# Side-chain swaps in a nanobody designed against a Motilibacter DUF7661 family protein

Target, a DUF7661 family protein from Motilibacter (possibly one domain of it): MQRLRFDVYGRLRLEVVRDGGQWRVYRLGDGVRRPDPDVVIPPEVTADRVADVLEVEFHELGEPGREVRRI

Starting binder, a 124-residue nanobody: QVQLVESGGGLVQAGGSLTLSCVASGRTRSTGAMGWFRQAPGKEREFVAAINLLVGSTNYADSVKGRFTISRDDAKNTVYLQMNSLKPEETAVYYCAAAHSTRLDLTEGNVAYWGQGTQVTVSS

Folding the sequences together gives this model.
């Protein structure tokens, strides 16, 4: 089971988990994680391309000089 | 801000072929899907085809399946629509579209950027 963590434009953190051939997305905060069902990552996306999907999904939070970063 | 510029439209005989191109520029990383719509005179703009810019999967309107192929060249930020076996009723202005989404069910409501359109005329 592969787990990826991202900082999204310095505004929020996500955990993305590969489970059963699917990507599952969680928001992180206060020591807990909560599912984020509004973020859908196609199952054929490879781990190294997950950040690109998040750039699209969270484009409204984007600012110059900030990016989606794997942490 | 994304700008889209179409090219490749023109006059073609029924049964003929034509390839459209759409070049994207600007903040293209914010868009995950691109596609084509068309609008015949007096009709609403309708979906033709879409491609996922991250994984390359495609979606086609039923009326064009098997005759039209959407493809991309990531190095050129360009999406192509190869149209084969063209019919007179496919005469329309063809518009390039891009969305802030990876979904391929594009609609007027979820498209973020439109090109200015290119005329395709299919003569009998």
């Amino acid at each position: 089971m592969q787990r990826l963590r991202f900082d999204v434009y310095g505004r929020l953190r996500l955990e993305v988990v590969r489970d059963g051939g699917q990507w599952r997305v969680y928001r992180l905060g206060d020591g807990v994680r909560r599912p984020d069902p509004d973020v859908v990552i196609p199952p054929e996306v490879t781990a190294d391309r997950v950040a690109d999907v998040l750039e699209v999904e969270f484009h409204e939070l984007g600012e110059p000089g900030r990016e989606v970063r794997r942490i | 801000q994304v700008q889209l510029v179409e090219s490749g439209g023109g006059l073609v005989q029924a049964g003929g072929s034509l390839t459209l191109s759409c070049v994207a520029s600007g903040r293209t990383r914010s868009t995950g899907a691109m596609g084509w719509f068309r609008q015949a005179p007096g009709k609403e703009r309708e979906f033709v085809a879409a491609i996922n810019l991250l994984v390359g999967s495609t979606n086609y309107a039923d009326s064009v399946k098997g005759r039209f192929t959407i493809s991309r060249d990531d190095a050129k930020n360009t999406v192509y629509l190869q149209m084969n076996s063209l019919k007179p009723e496919e005469t329309a202005v063809y518009y390039c579209a891009a969305a802030h989404s990876t979904r391929l069910d594009l609609t007027e409501g979820n498209v973020a950027y439109w090109g200015q359109g290119t005329q395709v005329t299919v003569s009998s």

The site combines a target loop region (Val40, Pro42, Glu44, Val45) with a helical surface (Arg49, Asp52, Val53, Glu55, Val56, Glu57), placing valines among mostly acidic neighbours. At the start, binder Arg29 in CDR1 forms a salt bridge with target Glu55. In CDR2, Leu54 meets target Arg49, Asp52 and Val53, while Val55 rests on target Glu44 and Val45. His100 in CDR3 lies against target His59.

Numbering is sequential along each chain and follows no antibody scheme. Every swap is made in the binder, on the running best. All structures and effects on binding are computed, not measured.

## Round 1: S101I

S101I greatly improves predicted affinity for the target. Ser101 in CDR3 only grazes target Val56, whereas isoleucine nestles against target Val45, Arg49, Asp52 and Val53, probably burying nonpolar surface that serine cannot cover.

The pose also shifts. Binder Arg29 gives up its salt bridge to target Glu55, settles on Asp52 and makes a backbone hydrogen bond to Arg49, despite their like charges. Binder Leu54 leaves target Asp52 and Val53. S101I is carried forward.

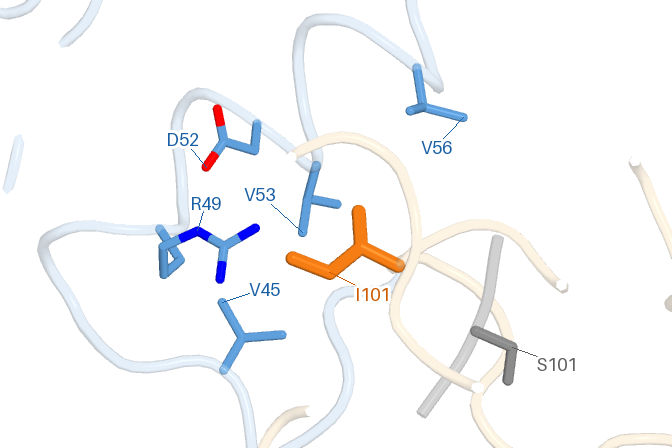
S101I with the old binder laid onto the new pose, showing the old side chain in gray, the new in orange and target Val45, Arg49, Asp52, Val53 and Val56 in blue. Throughout, dashed lines are the polar contacts of just the one model drawn; the text goes by what most predictions agree on, which may be fewer bonds.

## Round 2: T31N and I101M

Carrying T31N and I101M, the modelled complex appears far less stable than the running best. Thr31 in CDR1 only brushes target Arg49, while Ile101 is well embedded, and the variant has no reliable pose. Flexible methionine may fit the target valines less well than branched isoleucine, but neither swap is tested alone.

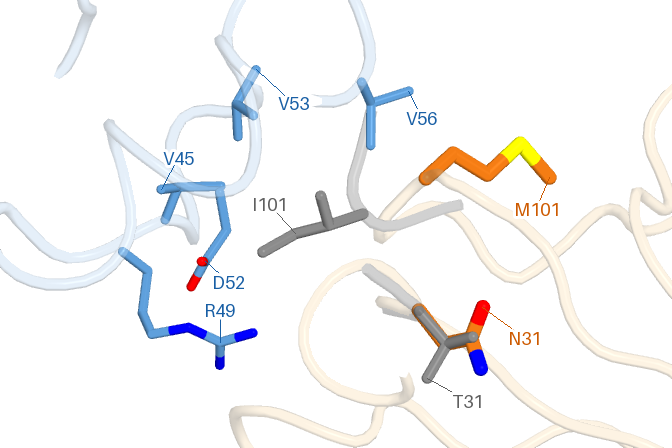
I101M and T31N laid onto the earlier pose, with target Val45, Arg49, Asp52, Val53 and Val56.

## Round 3: H100L

H100L is predicted to weaken binding sharply. His100 rests on target Val56 in the running best, but with leucine the binder cannot be placed with confidence. Leucine would ordinarily suit a valine neighbour, so the contacts do not explain the loss.

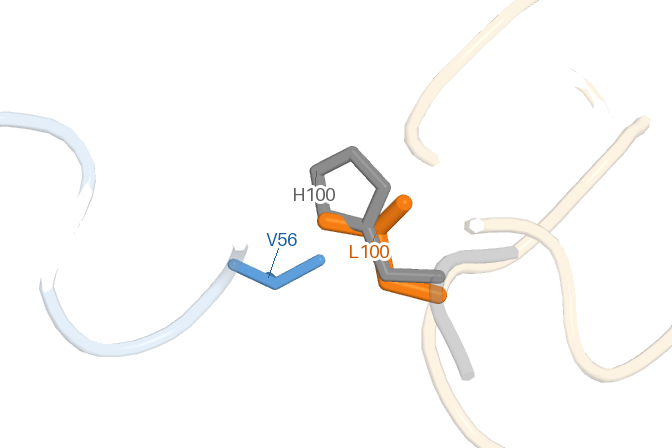
H100L laid onto the earlier pose, with target Val56.

## Round 4: R29D

R29D is expected to weaken the complex severely. Arg29 supplies a salt bridge to target Asp52 and a backbone hydrogen bond to target Arg49, and no dependable pose emerges without it. Aspartate plausibly turns attraction to this acidic surface into repulsion.

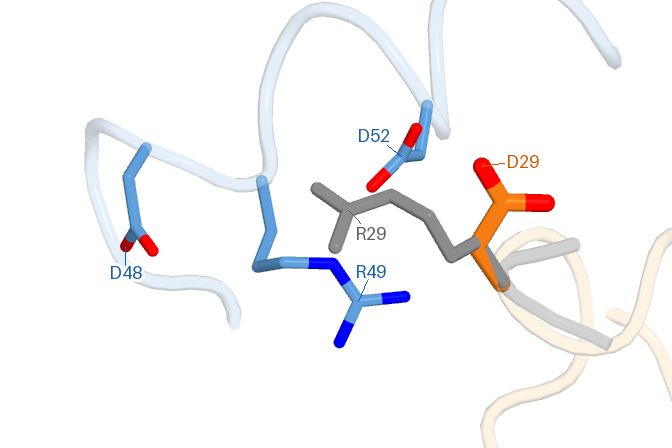
R29D laid onto the earlier pose, with target Asp48, Arg49 and Asp52.

## Round 5: R29L and L54F

With R29L and L54F, predicted binding deteriorates greatly. Leucine cannot keep Arg29's salt bridge to target Asp52, and phenylalanine adds bulk where Leu54 now meets target Glu44 and Val45. The pose becomes uncertain, and either change could contribute.

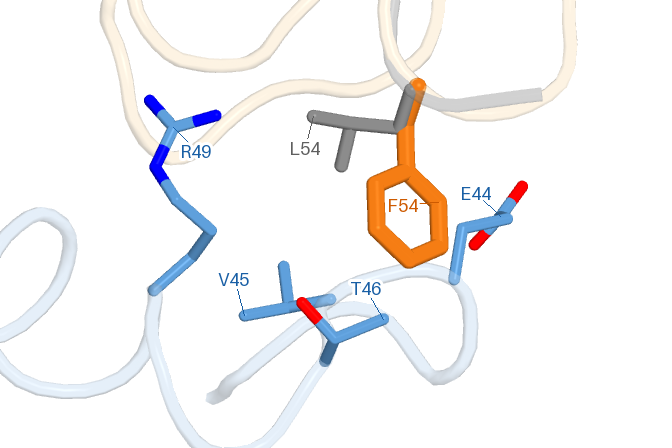
L54F laid onto the earlier pose, with target Glu44, Val45, Thr46 and Arg49.

## Round 6: L54R and T102V

Together, L54R and T102V greatly lower predicted affinity. Leu54 lies against target Glu44 and Val45, and Thr102 in CDR3 against target Val53, Val56 and Glu57. The variant finds no convincing placement. Arginine may sit poorly near target Arg49, or the threonine hydroxyl may be missed beside target Glu57.

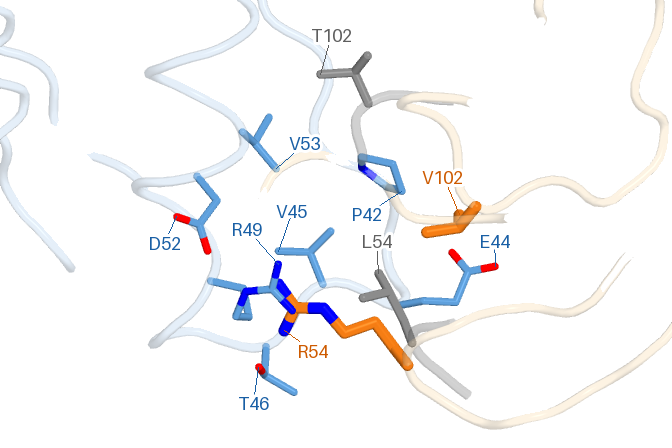
L54R and T102V laid onto the earlier pose, with target residues including Glu44, Val45, Arg49 and Val53.

## Round 7: V55F and I101Q

Carrying V55F and I101Q, the computed complex looks much less stable than the running best. In a different pose, Phe55 meets target Val45 and Val53, where Val55 meets target Glu44. Gln101 merely skims target Val56. Losing the isoleucine's nonpolar packing is a likely cause, though the added ring may also displace the binder.

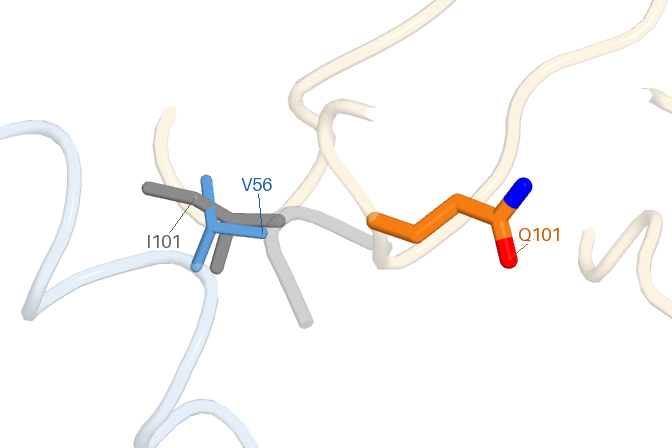
I101Q with the old binder laid onto the new pose, beside target Val56.

## Round 8: N52Y

N52Y weakens predicted binding. Asn52 in CDR2 lightly touches target Glu44, whereas tyrosine holds no steady contact, and binder Leu104 also loses its packing against that glutamate. The ring may be too large for this edge of the interface.

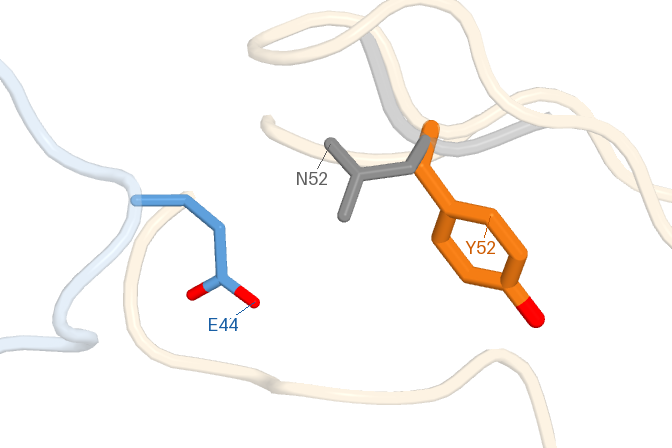
N52Y beside target Glu44.

## Round 9: V55H and L104H

V55H with L104H is expected to weaken the complex. Both positions keep their contact with target Glu44, but His104 in CDR3 lacks the leucine's contact with target Pro42. That proline may prefer a nonpolar partner, although His55 could share responsibility.

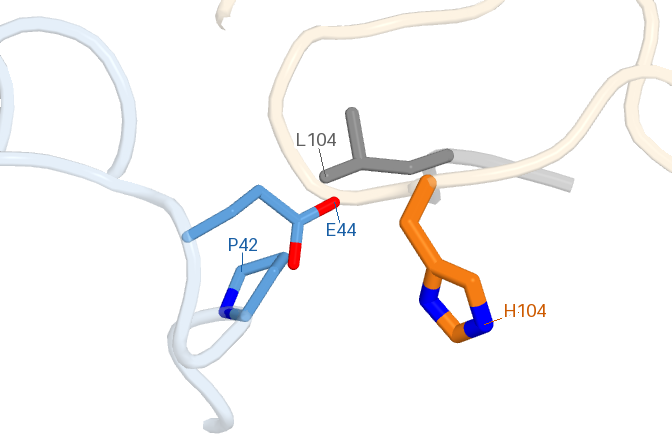
L104H beside target Pro42 and Glu44.

## Round 10: H100M

With H100M, predicted binding falls steeply. His100 leans on target Val56, while the methionine variant has no trustworthy pose. As in round 3, a nonpolar replacement alone is poorly tolerated in this background, for reasons the contacts do not reveal.

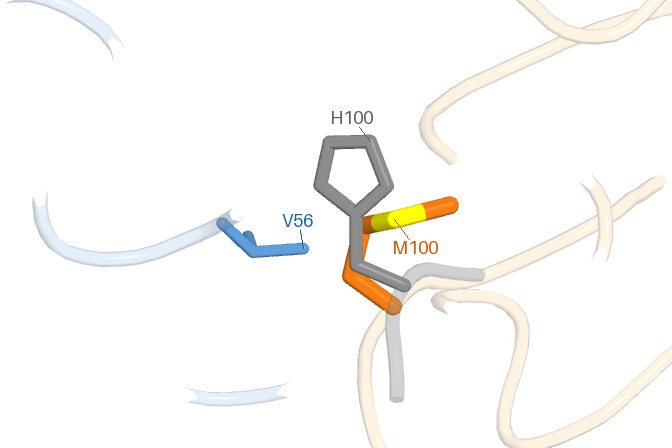
H100M laid onto the earlier pose, with target Val56.

## Round 11: S30R and T102L

S30R with T102L strongly reduces predicted affinity. Ser30 in CDR1 hardly reaches target Val56, whereas arginine lies against it and forms a salt bridge with target Glu55. Leu102 keeps the threonine's neighbours. Binder Arg29 gains a salt bridge to target Asp48 but loses its packing against Asp52. That rearrangement, or leucine beside the charged target Glu57, may outweigh the added salt bridges.

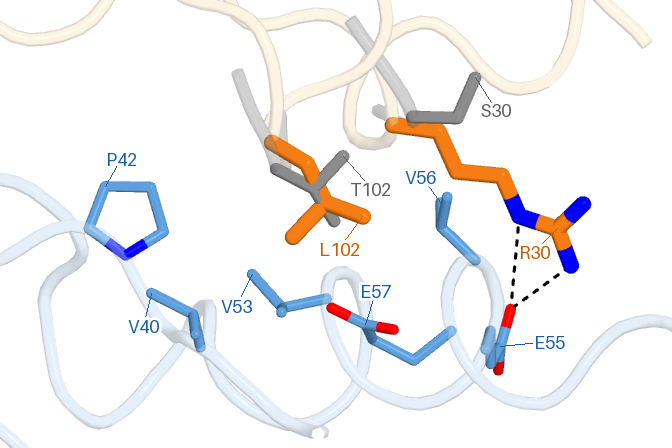
T102L and S30R with target Val40, Pro42, Val53, Glu55, Val56 and Glu57.

## Round 12: R29H

Carrying R29H, the modelled complex appears far less stable than the running best. Histidine is shorter than arginine and mostly neutral, making it a poor salt-bridge partner for target Asp52, and the pose is unresolved. With rounds 4 and 5, this suggests that binder position 29 needs reach and positive charge.

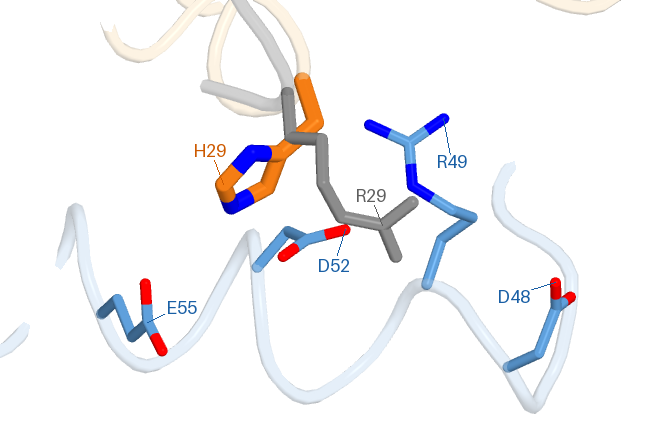
R29H laid onto the earlier pose, with target Asp48, Arg49, Asp52 and Glu55.

## Round 13: T31P

T31P is predicted to weaken binding greatly. Thr31 has only a glancing contact with target Arg49, too little to explain why the variant lacks a reliable pose. Proline may distort the CDR1 backbone that positions Arg29.

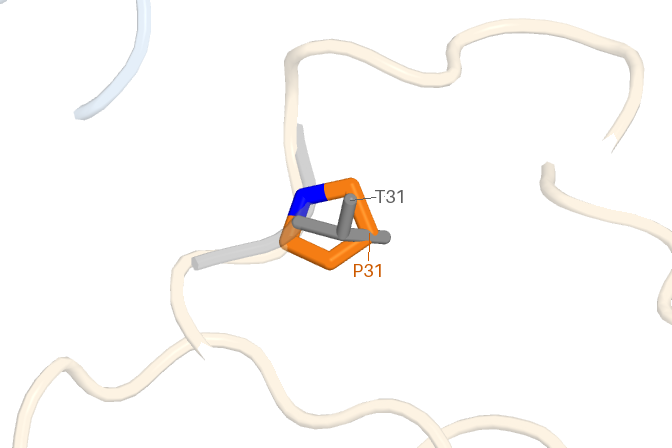
T31P laid onto the earlier pose, with no target residue close enough to draw.

## Round 14: T31V and T102N

T31V with T102N is expected to strengthen the complex. Val31 loses the faint touch on target Arg49 and has no steady partner. Where Thr102 rests against target Val53, Val56 and Glu57, Asn102 donates a hydrogen bond to Glu57. This amide-carboxylate pairing plausibly explains the gain, though Val31 could help indirectly. Both swaps are carried forward.

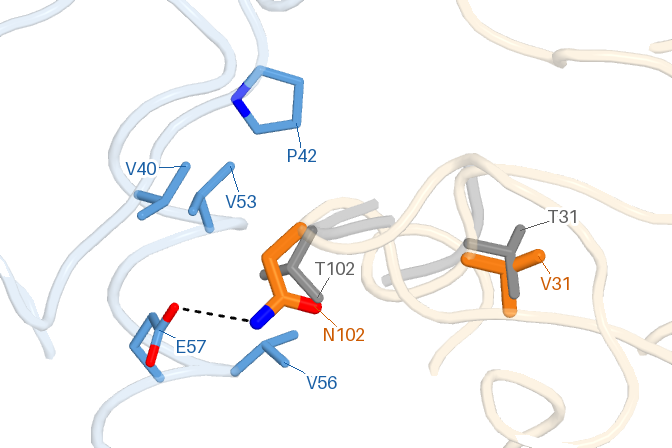
T102N and T31V with target Val40, Pro42, Val53, Val56 and Glu57.

## Round 15: R27K, S30L, H100L and L104P

With R27K, S30L, H100L and L104P, predicted binding improves. Leu30 spreads across target Asp52, Glu55 and Val56, a surface that serine scarcely reaches. Lys27 in CDR1 preserves the arginine's salt bridge to target Glu55, Leu100 stays on target Val56, and Pro104 keeps target Pro42 while releasing Glu44.

Elsewhere, binder Arg29 adds a salt bridge to target Glu55 and moves its charge away from target Arg49. Binder Asn52 gains a hydrogen bond to target Glu44, Asn102 gains packing against target Val56, and Leu54 leaves target Val45.

Leu30 offers an attractive explanation, but no swap can be credited alone. H100L, costly in round 3, is accommodated here, so its effect seems to depend on its neighbours. All four swaps are carried forward.

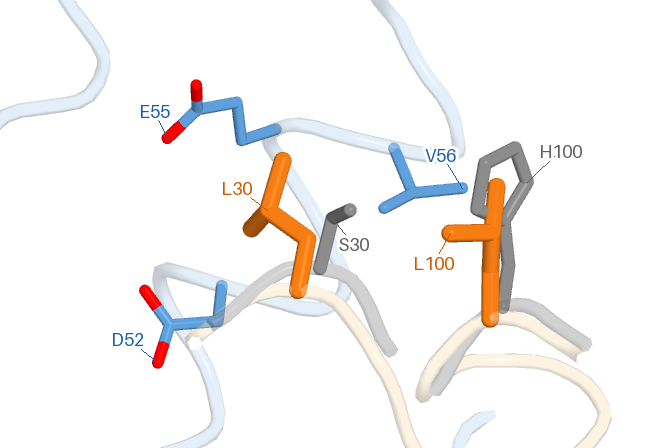
S30L and H100L with target Asp52, Glu55 and Val56.

## Round 16: K27L, L30N, L100G and P104E

K27L, L30N, L100G and P104E together greatly lower predicted affinity. They remove the lysine paired with target Glu55, strip away the leucines covering target Val56, and replace the partner of target Pro42 with an acid near Glu44. No credible pose remains, and any of these changes could be responsible.

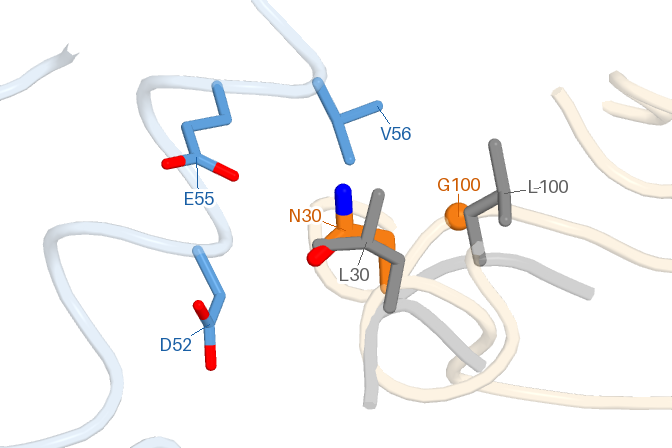
L30N and L100G with target Asp52, Glu55 and Val56.

## Round 17: L54F

Carrying L54F, the modelled complex appears less stable than the running best. Leu54 contacts target Glu44, and phenylalanine extends to target Val45 and Arg49 as well. The broader contact does not explain the loss, though a rigid ring may fit this space awkwardly.

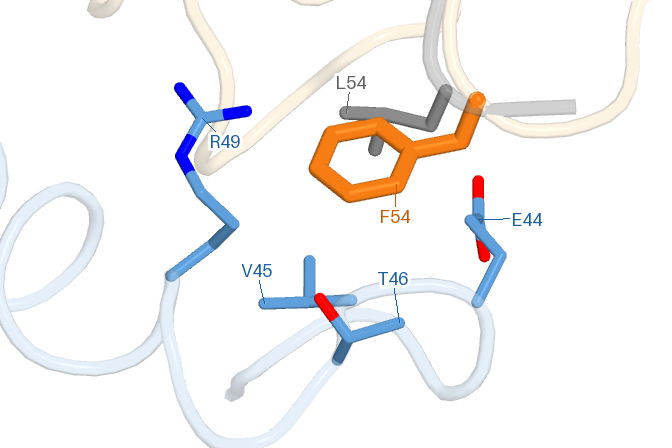
L54F with target Glu44, Val45, Thr46 and Arg49.

## Round 18: N52D and L100V

N52D with L100V sharply weakens predicted binding. Binder Asn52's hydrogen bond to target Glu44 gives way to two neighbouring negative charges, while Val100 still meets target Val56. Asn102 moves from target Glu57 to Val53, bonding to its backbone, and Pro104 leaves target Pro42. Repulsion is a likely cause, but the shorter valine may contribute.

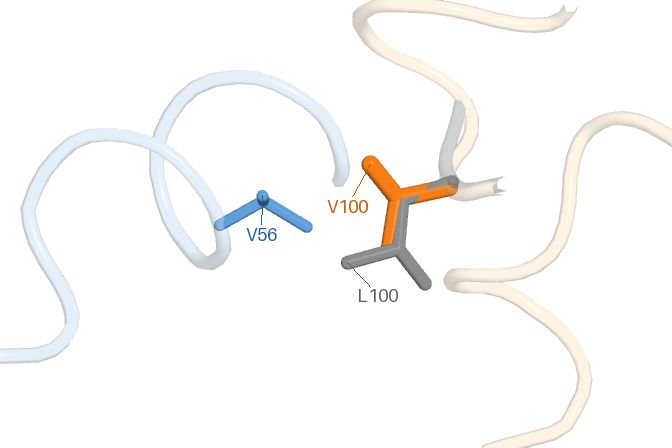
L100V beside target Val56.

## Round 19: L30F and P104S

L30F with P104S is expected to weaken the complex. Phe30 covers the same target residues as leucine, but binder Lys27 loses its salt bridge to target Glu55. Ser104 only skims target Pro42, Pro43 and Glu44, in place of the proline's firm contact with Pro42. Either loss could account for the decline.

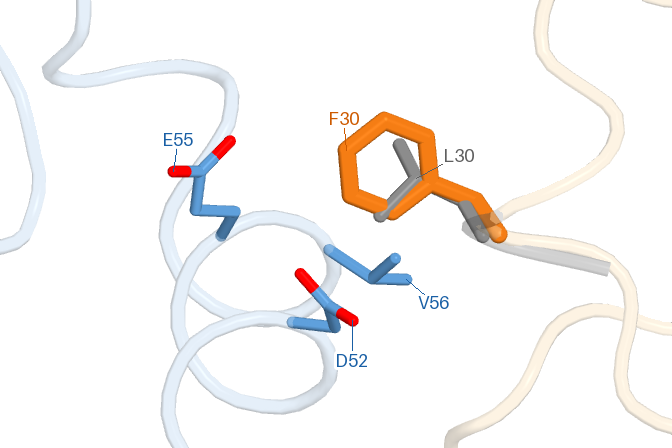
L30F with target Asp52, Glu55 and Val56.

## Final design and what the target favors

The overall best is the design from round 15, carrying R27K, S30L, T31V, H100L, S101I, T102N and L104P. It is predicted to bind far better than the start, with a confidently modelled interface.

Final sequence: QVQLVESGGGLVQAGGSLTLSCVASGKTRLVGAMGWFRQAPGKEREFVAAINLLVGSTNYADSVKGRFTISRDDAKNTVYLQMNSLKPEETAVYYCAAALINRPDLTEGNVAYWGQGTQVTVSS

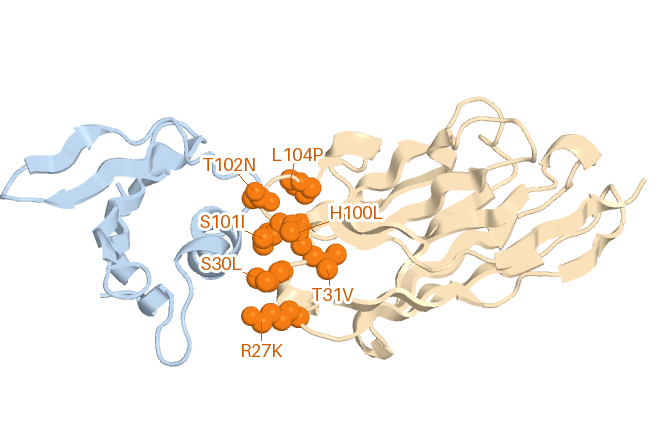
The whole final complex, with the target pale blue, the binder pale orange and side chains that differ from the start as orange spheres.

The predictions favor aliphatic side chains on the target's helical surface. Binder Ile101, the only improvement isolated to one swap, covers target Arg49, Asp52 and Val53, while Leu30 and Leu100 share target Val56. Around them, the target's acids favor positive charges and hydrogen-bond donors: binder Arg29 for Asp52 and Glu55, Lys27 for Glu55, Asn102 for Glu57 and Asn52 for Glu44. The target loop appears to suit modest nonpolar residues, namely binder Leu54, Val55 and Pro104.

The predictions argue against replacing binder Arg29, placing proline at 31 or putting aromatic rings at 52 or 54. Evidence from combined swaps also discourages acids near target Glu44 and polar replacements for Ile101 or Pro104. Leucine at binder position 100 fares well only alongside other changes, and added contacts do not by themselves promise stronger predicted binding.